# Designing a minibinder against a VOC domain-containing protein

The starting design is a 67-residue minibinder that lays its second helix and the preceding loop against a VOC domain-containing protein. All structures and outcomes described here are computed predictions, and none comes from an experiment.

Target sequence, possibly one domain of the protein: MNIARLDHLVLTVTDIQRSCDFYERVLGFGITSFEENRKALTFGNQKINLHEAGKEFEPKAKAPIPGSADLCFIAKEPLDDVVTHLRNLAIPIEEGPVVCTGATSSILSVYIRDPDENLIEISNEIKK

Starting binder: QSELELFKEAVLDFYEEYLKPKGIKFLDLPIKSPINYFAYFVTYLQHRTDDADEYIEEFIEYYKERQ

Predicted structure:
Amino acid sequence: MNIARLDHLVLTVTDIQRSCDFYERVLGFGITSFEENRKALTFGNQKINLHEAGKEFEPKAKAPIPGSADLCFIAKEPLDDVVTHLRNLAIPIEEGPVVCTGATSSILSVYIRDPDENLIEISNEIKK
Amino acid sequence: QSELELFKEAVLDFYEEYLKPKGIKFLDLPIKSPINYFAYFVTYLQHRTDDADEYIEEFIEYYKERQ
């Protein structure tokens, strides 16, 4: 078996529109609709499908709990511009800048919370 | 004076003397570790100039001489 990539994940949220507004405004994600009433967050070559808690589409995770995710995103902007942006939006930075281990390199990260208290890490990759 | 404060001072002095005159901007952040602060300085330069490696090498020498 040889898996090439993670194609997408599903995030279960308490309020679809609130999550869309957060991710668009704070992280610059695109919002797409599909299959009449489904929403997805889009960024780069990637997407995250959204389910509303208690109205999940089948098949679904065994325990689709809002706030259970811990996600890391690599920002194209330098981290000081990320911090300035978050401060301008009054989004608290819970931790960082701090050096962490990324998938392909060390990363420099800041941590925030989304509307469901999911942990969101926003990072730059550290060359060398 | 703490090791962190001495390190931040060296970064800011190097910035004012060698980087700011070249139009490179730097935003100081309230980072509490020399390792995390240096990583911030490195990634900051890497996003602002193609000469980041040269400036980092110059800073390392500058910091050694300052000791």

From the binder's loop, Leu27 rests against the target's Asp80, Leu29 against Val83 and Pro97, and Ile31 against Pro97. On binder helix 2, Asn36 touches the target's Val98 and hydrogen-bonds to the backbone of Val99. Binder Tyr40 meets target Asp80 and Leu108, Thr43 meets Ile126, Tyr44 meets Asp80, and His47 meets Pro78 and Asn124. Binder Arg48 lies against the target's Pro78 and forms salt bridges with Asp80 and Asp81.

Each step mutates the current lead, meaning the best binder so far, and is compared with it. Mutations carry forward only when a variant becomes the lead.

Step 1. Tyrosine 44 to phenylalanine and arginine 48 to methionine remove a hydroxyl and a charge from residues facing the target's Pro78, Asp80 and Asp81. Predicted affinity is about unchanged. Neither new side chain keeps a steady contact, although binder Thr43 now reaches target Leu108. The salt bridges may be worth little here, as is common for charges exposed to water.

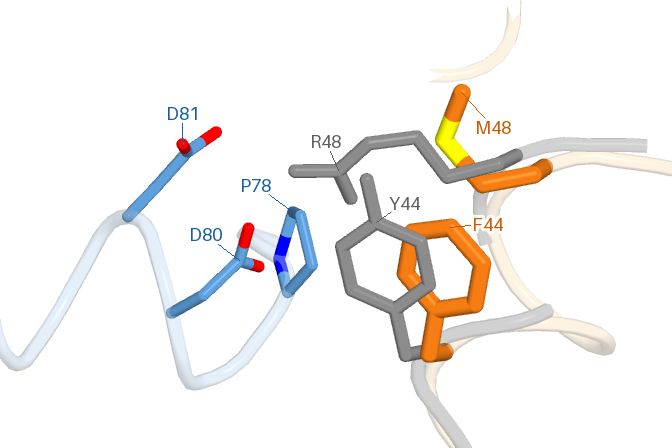
Tyrosine 44 to phenylalanine and arginine 48 to methionine, with old side chains in gray, new ones in orange, and target Pro78, Asp80 and Asp81 in blue. Throughout, dashed lines are the polar contacts of just the one model drawn; only those that persist from model to model count as bonds in the text.

Step 2. Leucine 29 to alanine shortens the loop residue touching the target's Val83 and Pro97, while aspartate 53 to isoleucine alters a helix 3 residue with no lasting contact. Predicted affinity falls. The binder can no longer be placed reliably on the target. Lost hydrophobic contact is a plausible cause, though this step alone cannot separate the mutations.

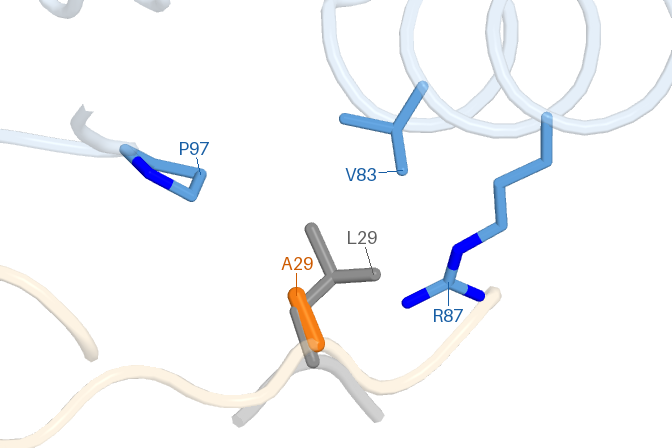
Leucine 29 to alanine, with target Val83, Arg87 and Pro97.

Step 3. Leucine 27 to glutamate changes a loop residue lying against the target's Asp80, and aspartate 53 to glutamate lengthens a side chain outside the interface. The pair is predicted to weaken binding. The binding arrangement becomes uncertain, but repulsion between the new Glu27 and target Asp80 is a reasonable guess.

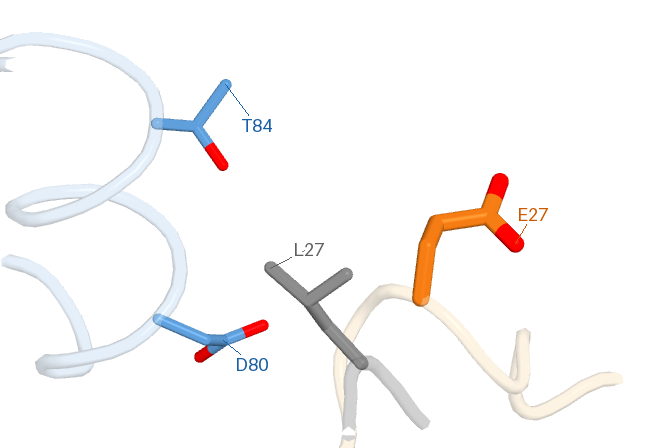
Leucine 27 to glutamate, overlaid on the earlier design's pose, with target Asp80 and Thr84.

Step 4. Leucine 29 to alanine now comes alone, trimming the side chain that reaches the target's Val83 and Pro97. The result is a predicted loss, again with no dependable placement. This mutation is therefore enough to do harm, probably because a methyl group cannot cover the nonpolar patch that leucine does.

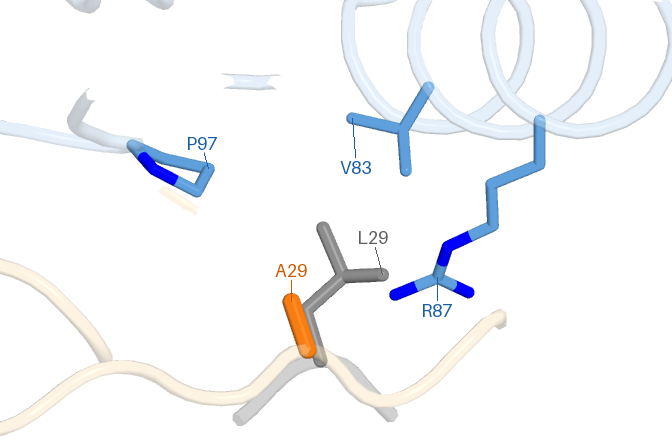
Leucine 29 to alanine beside the target's Val83, Arg87 and Pro97.

Step 5. Aspartate 53 to leucine replaces a charge with a hydrocarbon at a position lacking any steady partner on the target. The variant scores about level with the current lead. Leu53 finds no partner either, which suggests a tolerant site and points toward the loop mutations as the trouble in steps 2 and 3.

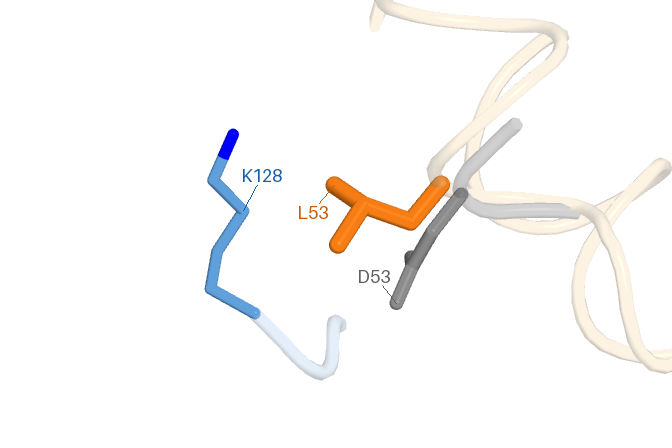
Aspartate 53 to leucine, with target Lys128.

Step 6. Leucine 29 to isoleucine reshapes the contact with the target's Val83 and Pro97, and alanine 39 to phenylalanine enlarges a helix 2 residue that only grazes target Val99, Leu108 and Ile126. Predicted affinity holds steady. Ile29 keeps Pro97 but loses Val83, while Phe39 settles against Val99 and Ile126. A gain may offset a loss, or both mutations may matter little.

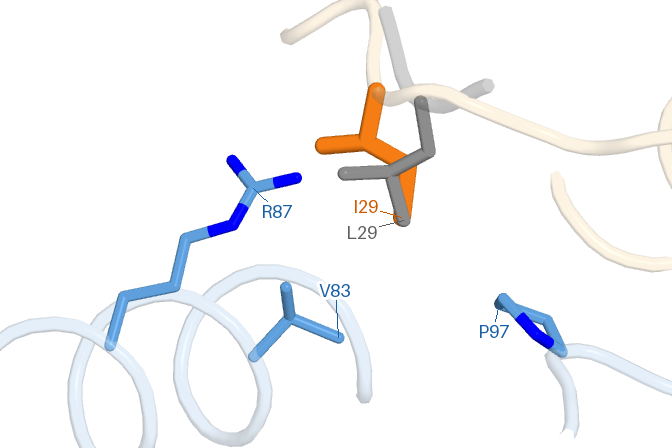
Leucine 29 to isoleucine, with target Val83, Arg87 and Pro97.

Step 7. Arginine 48 to lysine keeps the positive charge on the residue that touches the target's Pro78 and pairs with Asp80 and Asp81. No appreciable change in binding is predicted. Lys48 retains only the bridge to Asp80, so, as in step 1, arginine's wider network seems dispensable in this design.

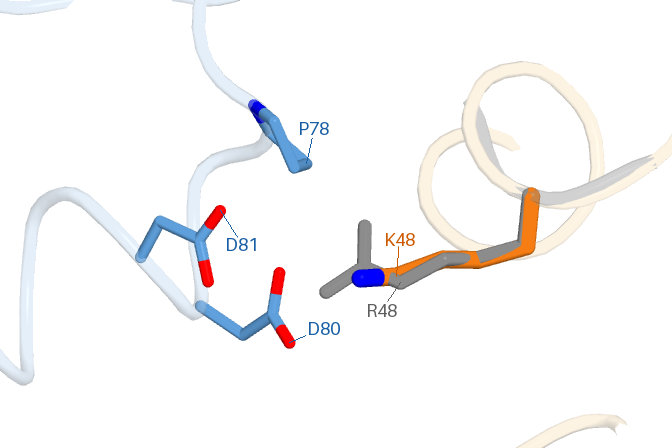
Arginine 48 to lysine, with target Pro78, Asp80 and Asp81.

Step 8. Asparagine 36 to serine shortens the residue that touches the target's Val98 and bonds to the Val99 backbone. With it, tyrosine 40 to isoleucine removes the ring lying on target Asp80 and Leu108. The variant scores below the current lead, and its position on the target is unresolved. Serine may be too short for the hydrogen bond, or isoleucine may cover less surface than the ring.

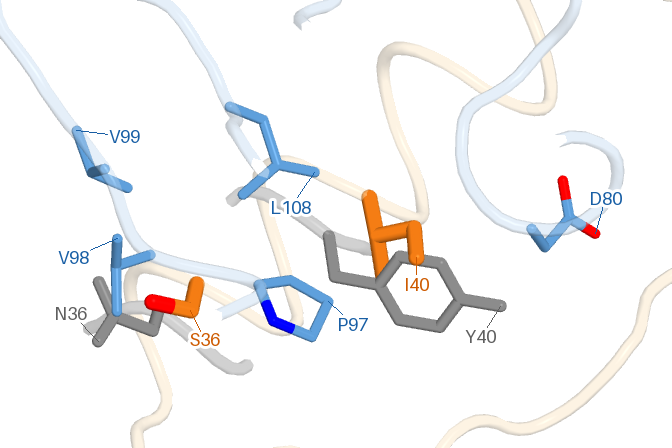
Asparagine 36 to serine and tyrosine 40 to isoleucine, with target Asp80, Pro97, Val98, Val99 and Leu108.

Step 9. Leucine 27 to isoleucine alters the loop contact with the target's Asp80, and threonine 43 to isoleucine removes a hydroxyl from the helix 2 residue touching target Ile126. Predicted affinity rises, and this variant becomes the current lead. Ile27 only brushes Asp80, whereas Ile43 spans the target's Leu108, Asn124 and Ile126. A fully nonpolar side chain likely suits that largely hydrophobic patch, although the two mutations are not separated here.

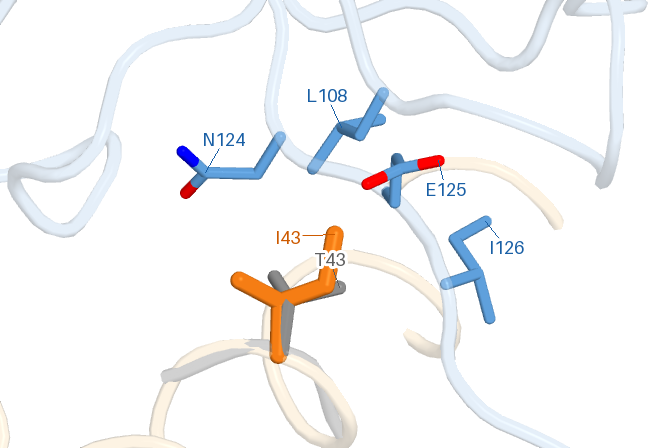
Threonine 43 to isoleucine, with target Leu108, Asn124, Glu125 and Ile126.

Step 10. Isoleucine 31 to alanine cuts back a loop residue resting on the target's Pro97. This is predicted to destabilize the complex, and no trustworthy arrangement emerges. As at binder position 29, the loop appears to need hydrophobic bulk against the proline ring.

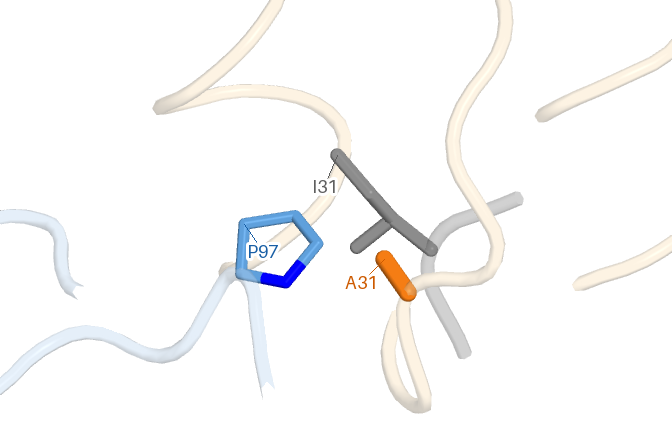
Isoleucine 31 to alanine, with target Pro97.

Step 11. Isoleucine 43 to threonine restores the original residue beside the target's Leu108, Asn124 and Ile126. Glutamine 46 to glutamate changes a helix 2 residue that, in the current lead, touches target Lys127 and hydrogen-bonds to its backbone. Together they give a predicted loss. Thr43 keeps only Ile126, and Glu46 still touches Lys127 but loses the hydrogen bond. Either change could be responsible, since threonine offers less nonpolar surface and charged glutamate lacks glutamine's hydrogen-bond donor.

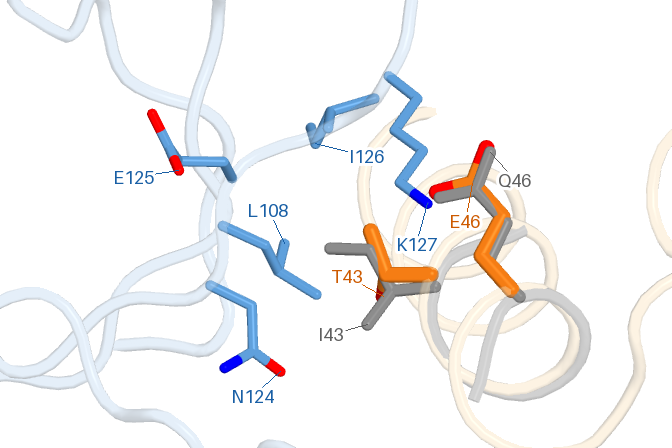
Isoleucine 43 to threonine and glutamine 46 to glutamate, with target Leu108, Asn124, Glu125, Ile126 and Lys127.

Step 12. Asparagine 36 to glutamate and glutamine 46 to serine replace the amides that bond to the target's backbone at Val99 and Lys127, respectively. Predicted affinity falls sharply. With the binder's placement in doubt, the new contacts cannot be read. Backbone hydrogen bonds demand particular reach and geometry, so the helix may have lost an anchor toward each end, and a charge beside target Val98 could add to the cost.

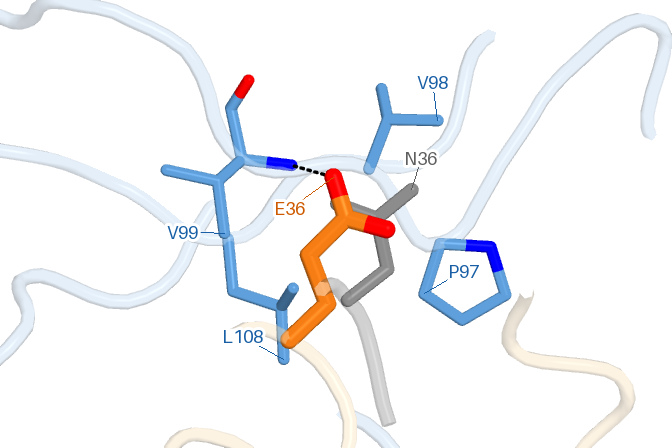
Asparagine 36 to glutamate, with target Pro97, Val98, Val99 and Leu108.

Step 13. Isoleucine 43 to leucine moves a branch in the side chain facing the target's Leu108, Asn124 and Ile126, and tyrosine 44 to phenylalanine modifies the ring touching target Asp80. Predicted binding stays much the same. Leu43 keeps the same partners, Phe44 loses Asp80, and binder Ile27 makes firmer contact with that aspartate. Position 43 seems to accept different aliphatic shapes, and the Tyr44 hydroxyl again looks expendable.

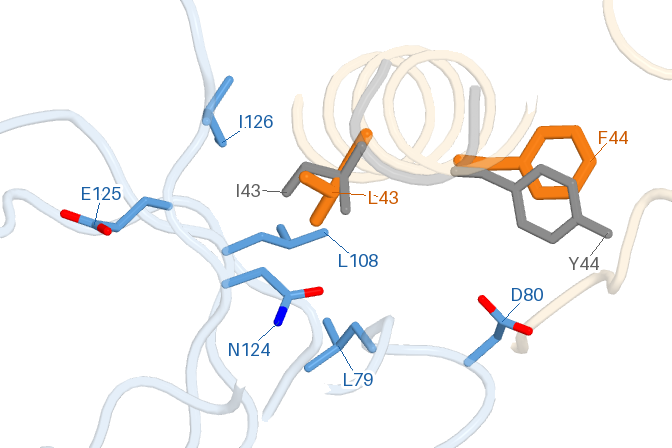
Isoleucine 43 to leucine and tyrosine 44 to phenylalanine, with target Leu79, Asp80, Leu108, Asn124, Glu125 and Ile126.

Step 14. Leucine 19 to glycine removes a helix 1 side chain with no persistent target contact, and isoleucine 35 to glutamate puts a charge on a helix 2 residue that skims the target's Val99. The mutations are predicted to weaken binding, and the modelled complex is unreliable. The old contacts hardly explain this. Glycine favors helices poorly and both mutations remove hydrophobic bulk, so the binder's own fold may suffer.

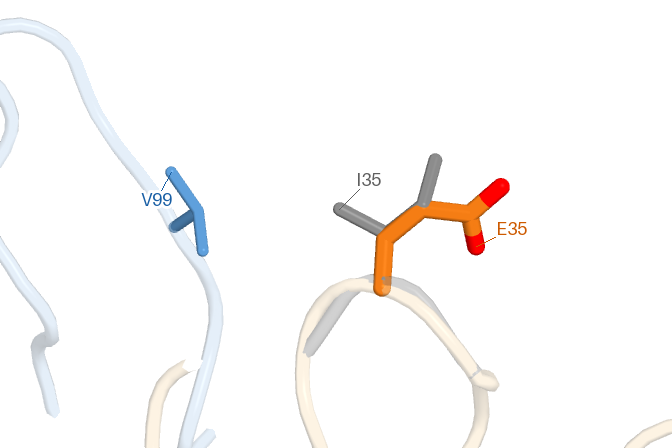
Isoleucine 35 to glutamate, with target Val99.

Step 15. Isoleucine 43 to valine takes one carbon from the side chain against the target's Leu108, Asn124 and Ile126. It brings a predicted gain, so Val43 joins Ile27 in the current lead. Valine touches the same residues, leaving the gain unexplained by contacts alone. It is about threonine's size but wholly nonpolar, and may fit with less crowding than isoleucine or leucine.

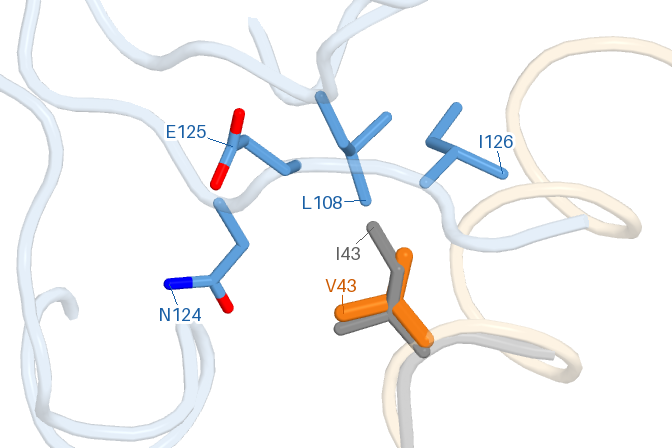
Isoleucine 43 to valine, with target Leu108, Asn124, Glu125 and Ile126.

Step 16. Arginine 48 to alanine truncates a residue that at this point touches the target's Pro78 and bridges to Asp80. Predicted affinity is essentially unmoved. Ala48 has no steady contact, while binder Ile27 rests more fully on target Asp80. Arginine seems to contribute little in this lead, or the loop contact may compensate.

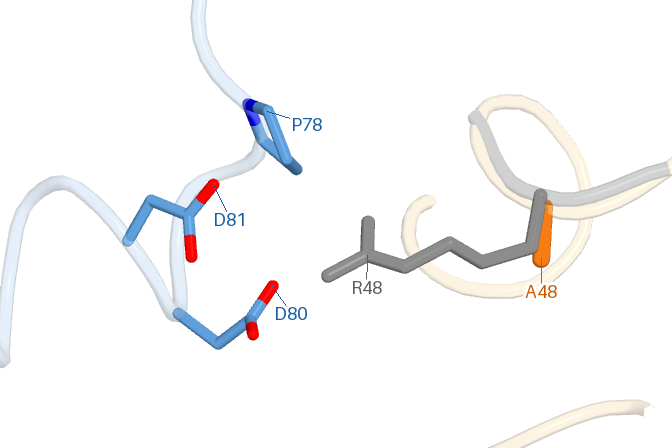
Arginine 48 to alanine, with target Pro78, Asp80 and Asp81.

Step 17. Tyrosine 44 to isoleucine exchanges the ring on the target's Asp80 for a compact branched chain, and glutamate 54 to lysine reverses a helix 3 charge that has no regular target partner. The variant scores far above the current lead and replaces it. Ile44 touches target Pro78 as well as Asp80, binder Lys25 and Arg48 each gain a salt bridge to target Asp81, and Lys54 stays out of contact. Isoleucine may let the binder seat more closely, while the charge reversal may favor approach to the acidic patch. Neither can be credited alone.

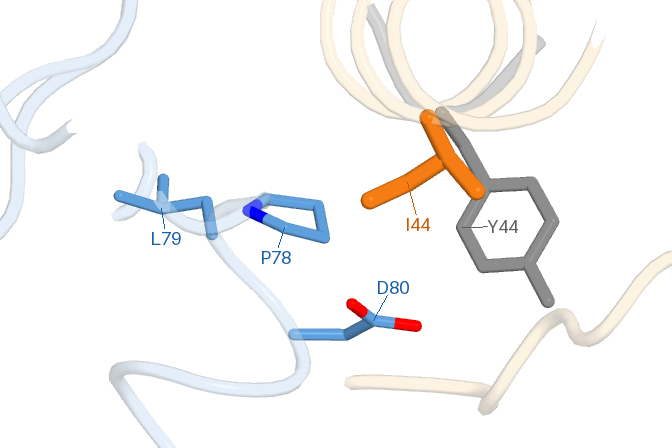
Tyrosine 44 to isoleucine, with target Pro78, Leu79 and Asp80.

Step 18. Arginine 48 to leucine puts a hydrocarbon in place of the residue now touching the target's Pro78 and bridging to Asp80 and Asp81. The predicted loss is large, and the binder has no well-defined placement. Since methionine and alanine are tolerated in earlier leads, a universal need for charge cannot be the reason. The interface formed in step 17 may depend more on arginine, or leucine's branched shape may fit especially badly beside the aspartates.

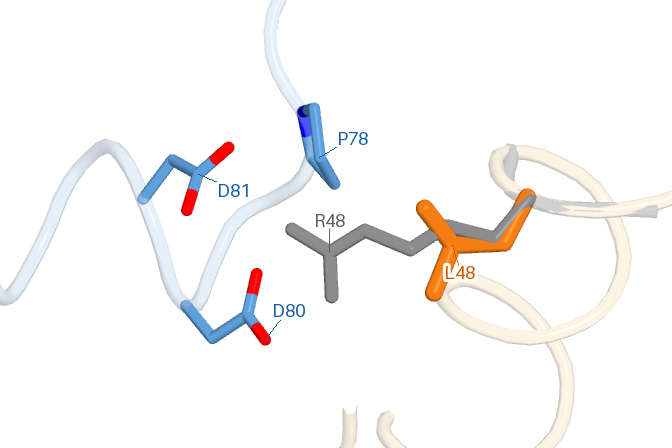
Arginine 48 to leucine, overlaid on the earlier design's pose, with target Pro78, Asp80 and Asp81.

The best design is the lead from step 17, which scores far above the start and has a confidently predicted interface. It carries leucine 27 to isoleucine, threonine 43 to valine, tyrosine 44 to isoleucine and glutamate 54 to lysine.

Final binder: QSELELFKEAVLDFYEEYLKPKGIKFIDLPIKSPINYFAYFVVILQHRTDDADKYIEEFIEYYKERQ

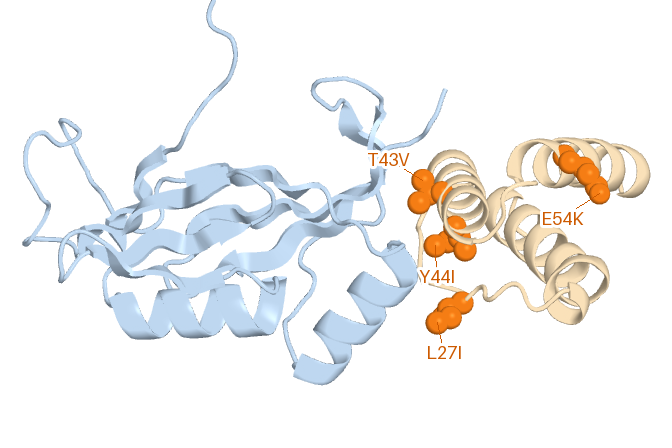
The final complex, with the target in pale blue, the binder in pale orange, and side chains that differ from the start as orange spheres.

Against this target, the predictions favor compact nonpolar side chains in the middle of binder helix 2. Valine does best among the residues tried at position 43, facing the target's Leu108, Asn124 and Ile126. Isoleucine at 44, against target Pro78 and Asp80, is favored in combination with binder Lys54. In the loop, positions 29 and 31 call for sizeable hydrophobic residues over the target's Val83 and Pro97.

Around these contacts, the predictions favor keeping the binder's Asn36 and Gln46 as amide partners for the target's backbone, and Tyr40 over target Asp80 and Leu108, although that evidence comes from paired mutations. Binder His47 stays against target Pro78 and Asn124 but is untested. In the final interface, the binder's positive Lys25 and Arg48 complement the acidic patch at target Asp80 and Asp81.

The predictions disfavor alanine at binder position 29 or 31, and leucine at 48 in the final design, even though that position looks tolerant earlier. With less certainty, because each comes with another mutation, they also disfavor glycine at 19 and glutamate at 27, 35, 36 or 46.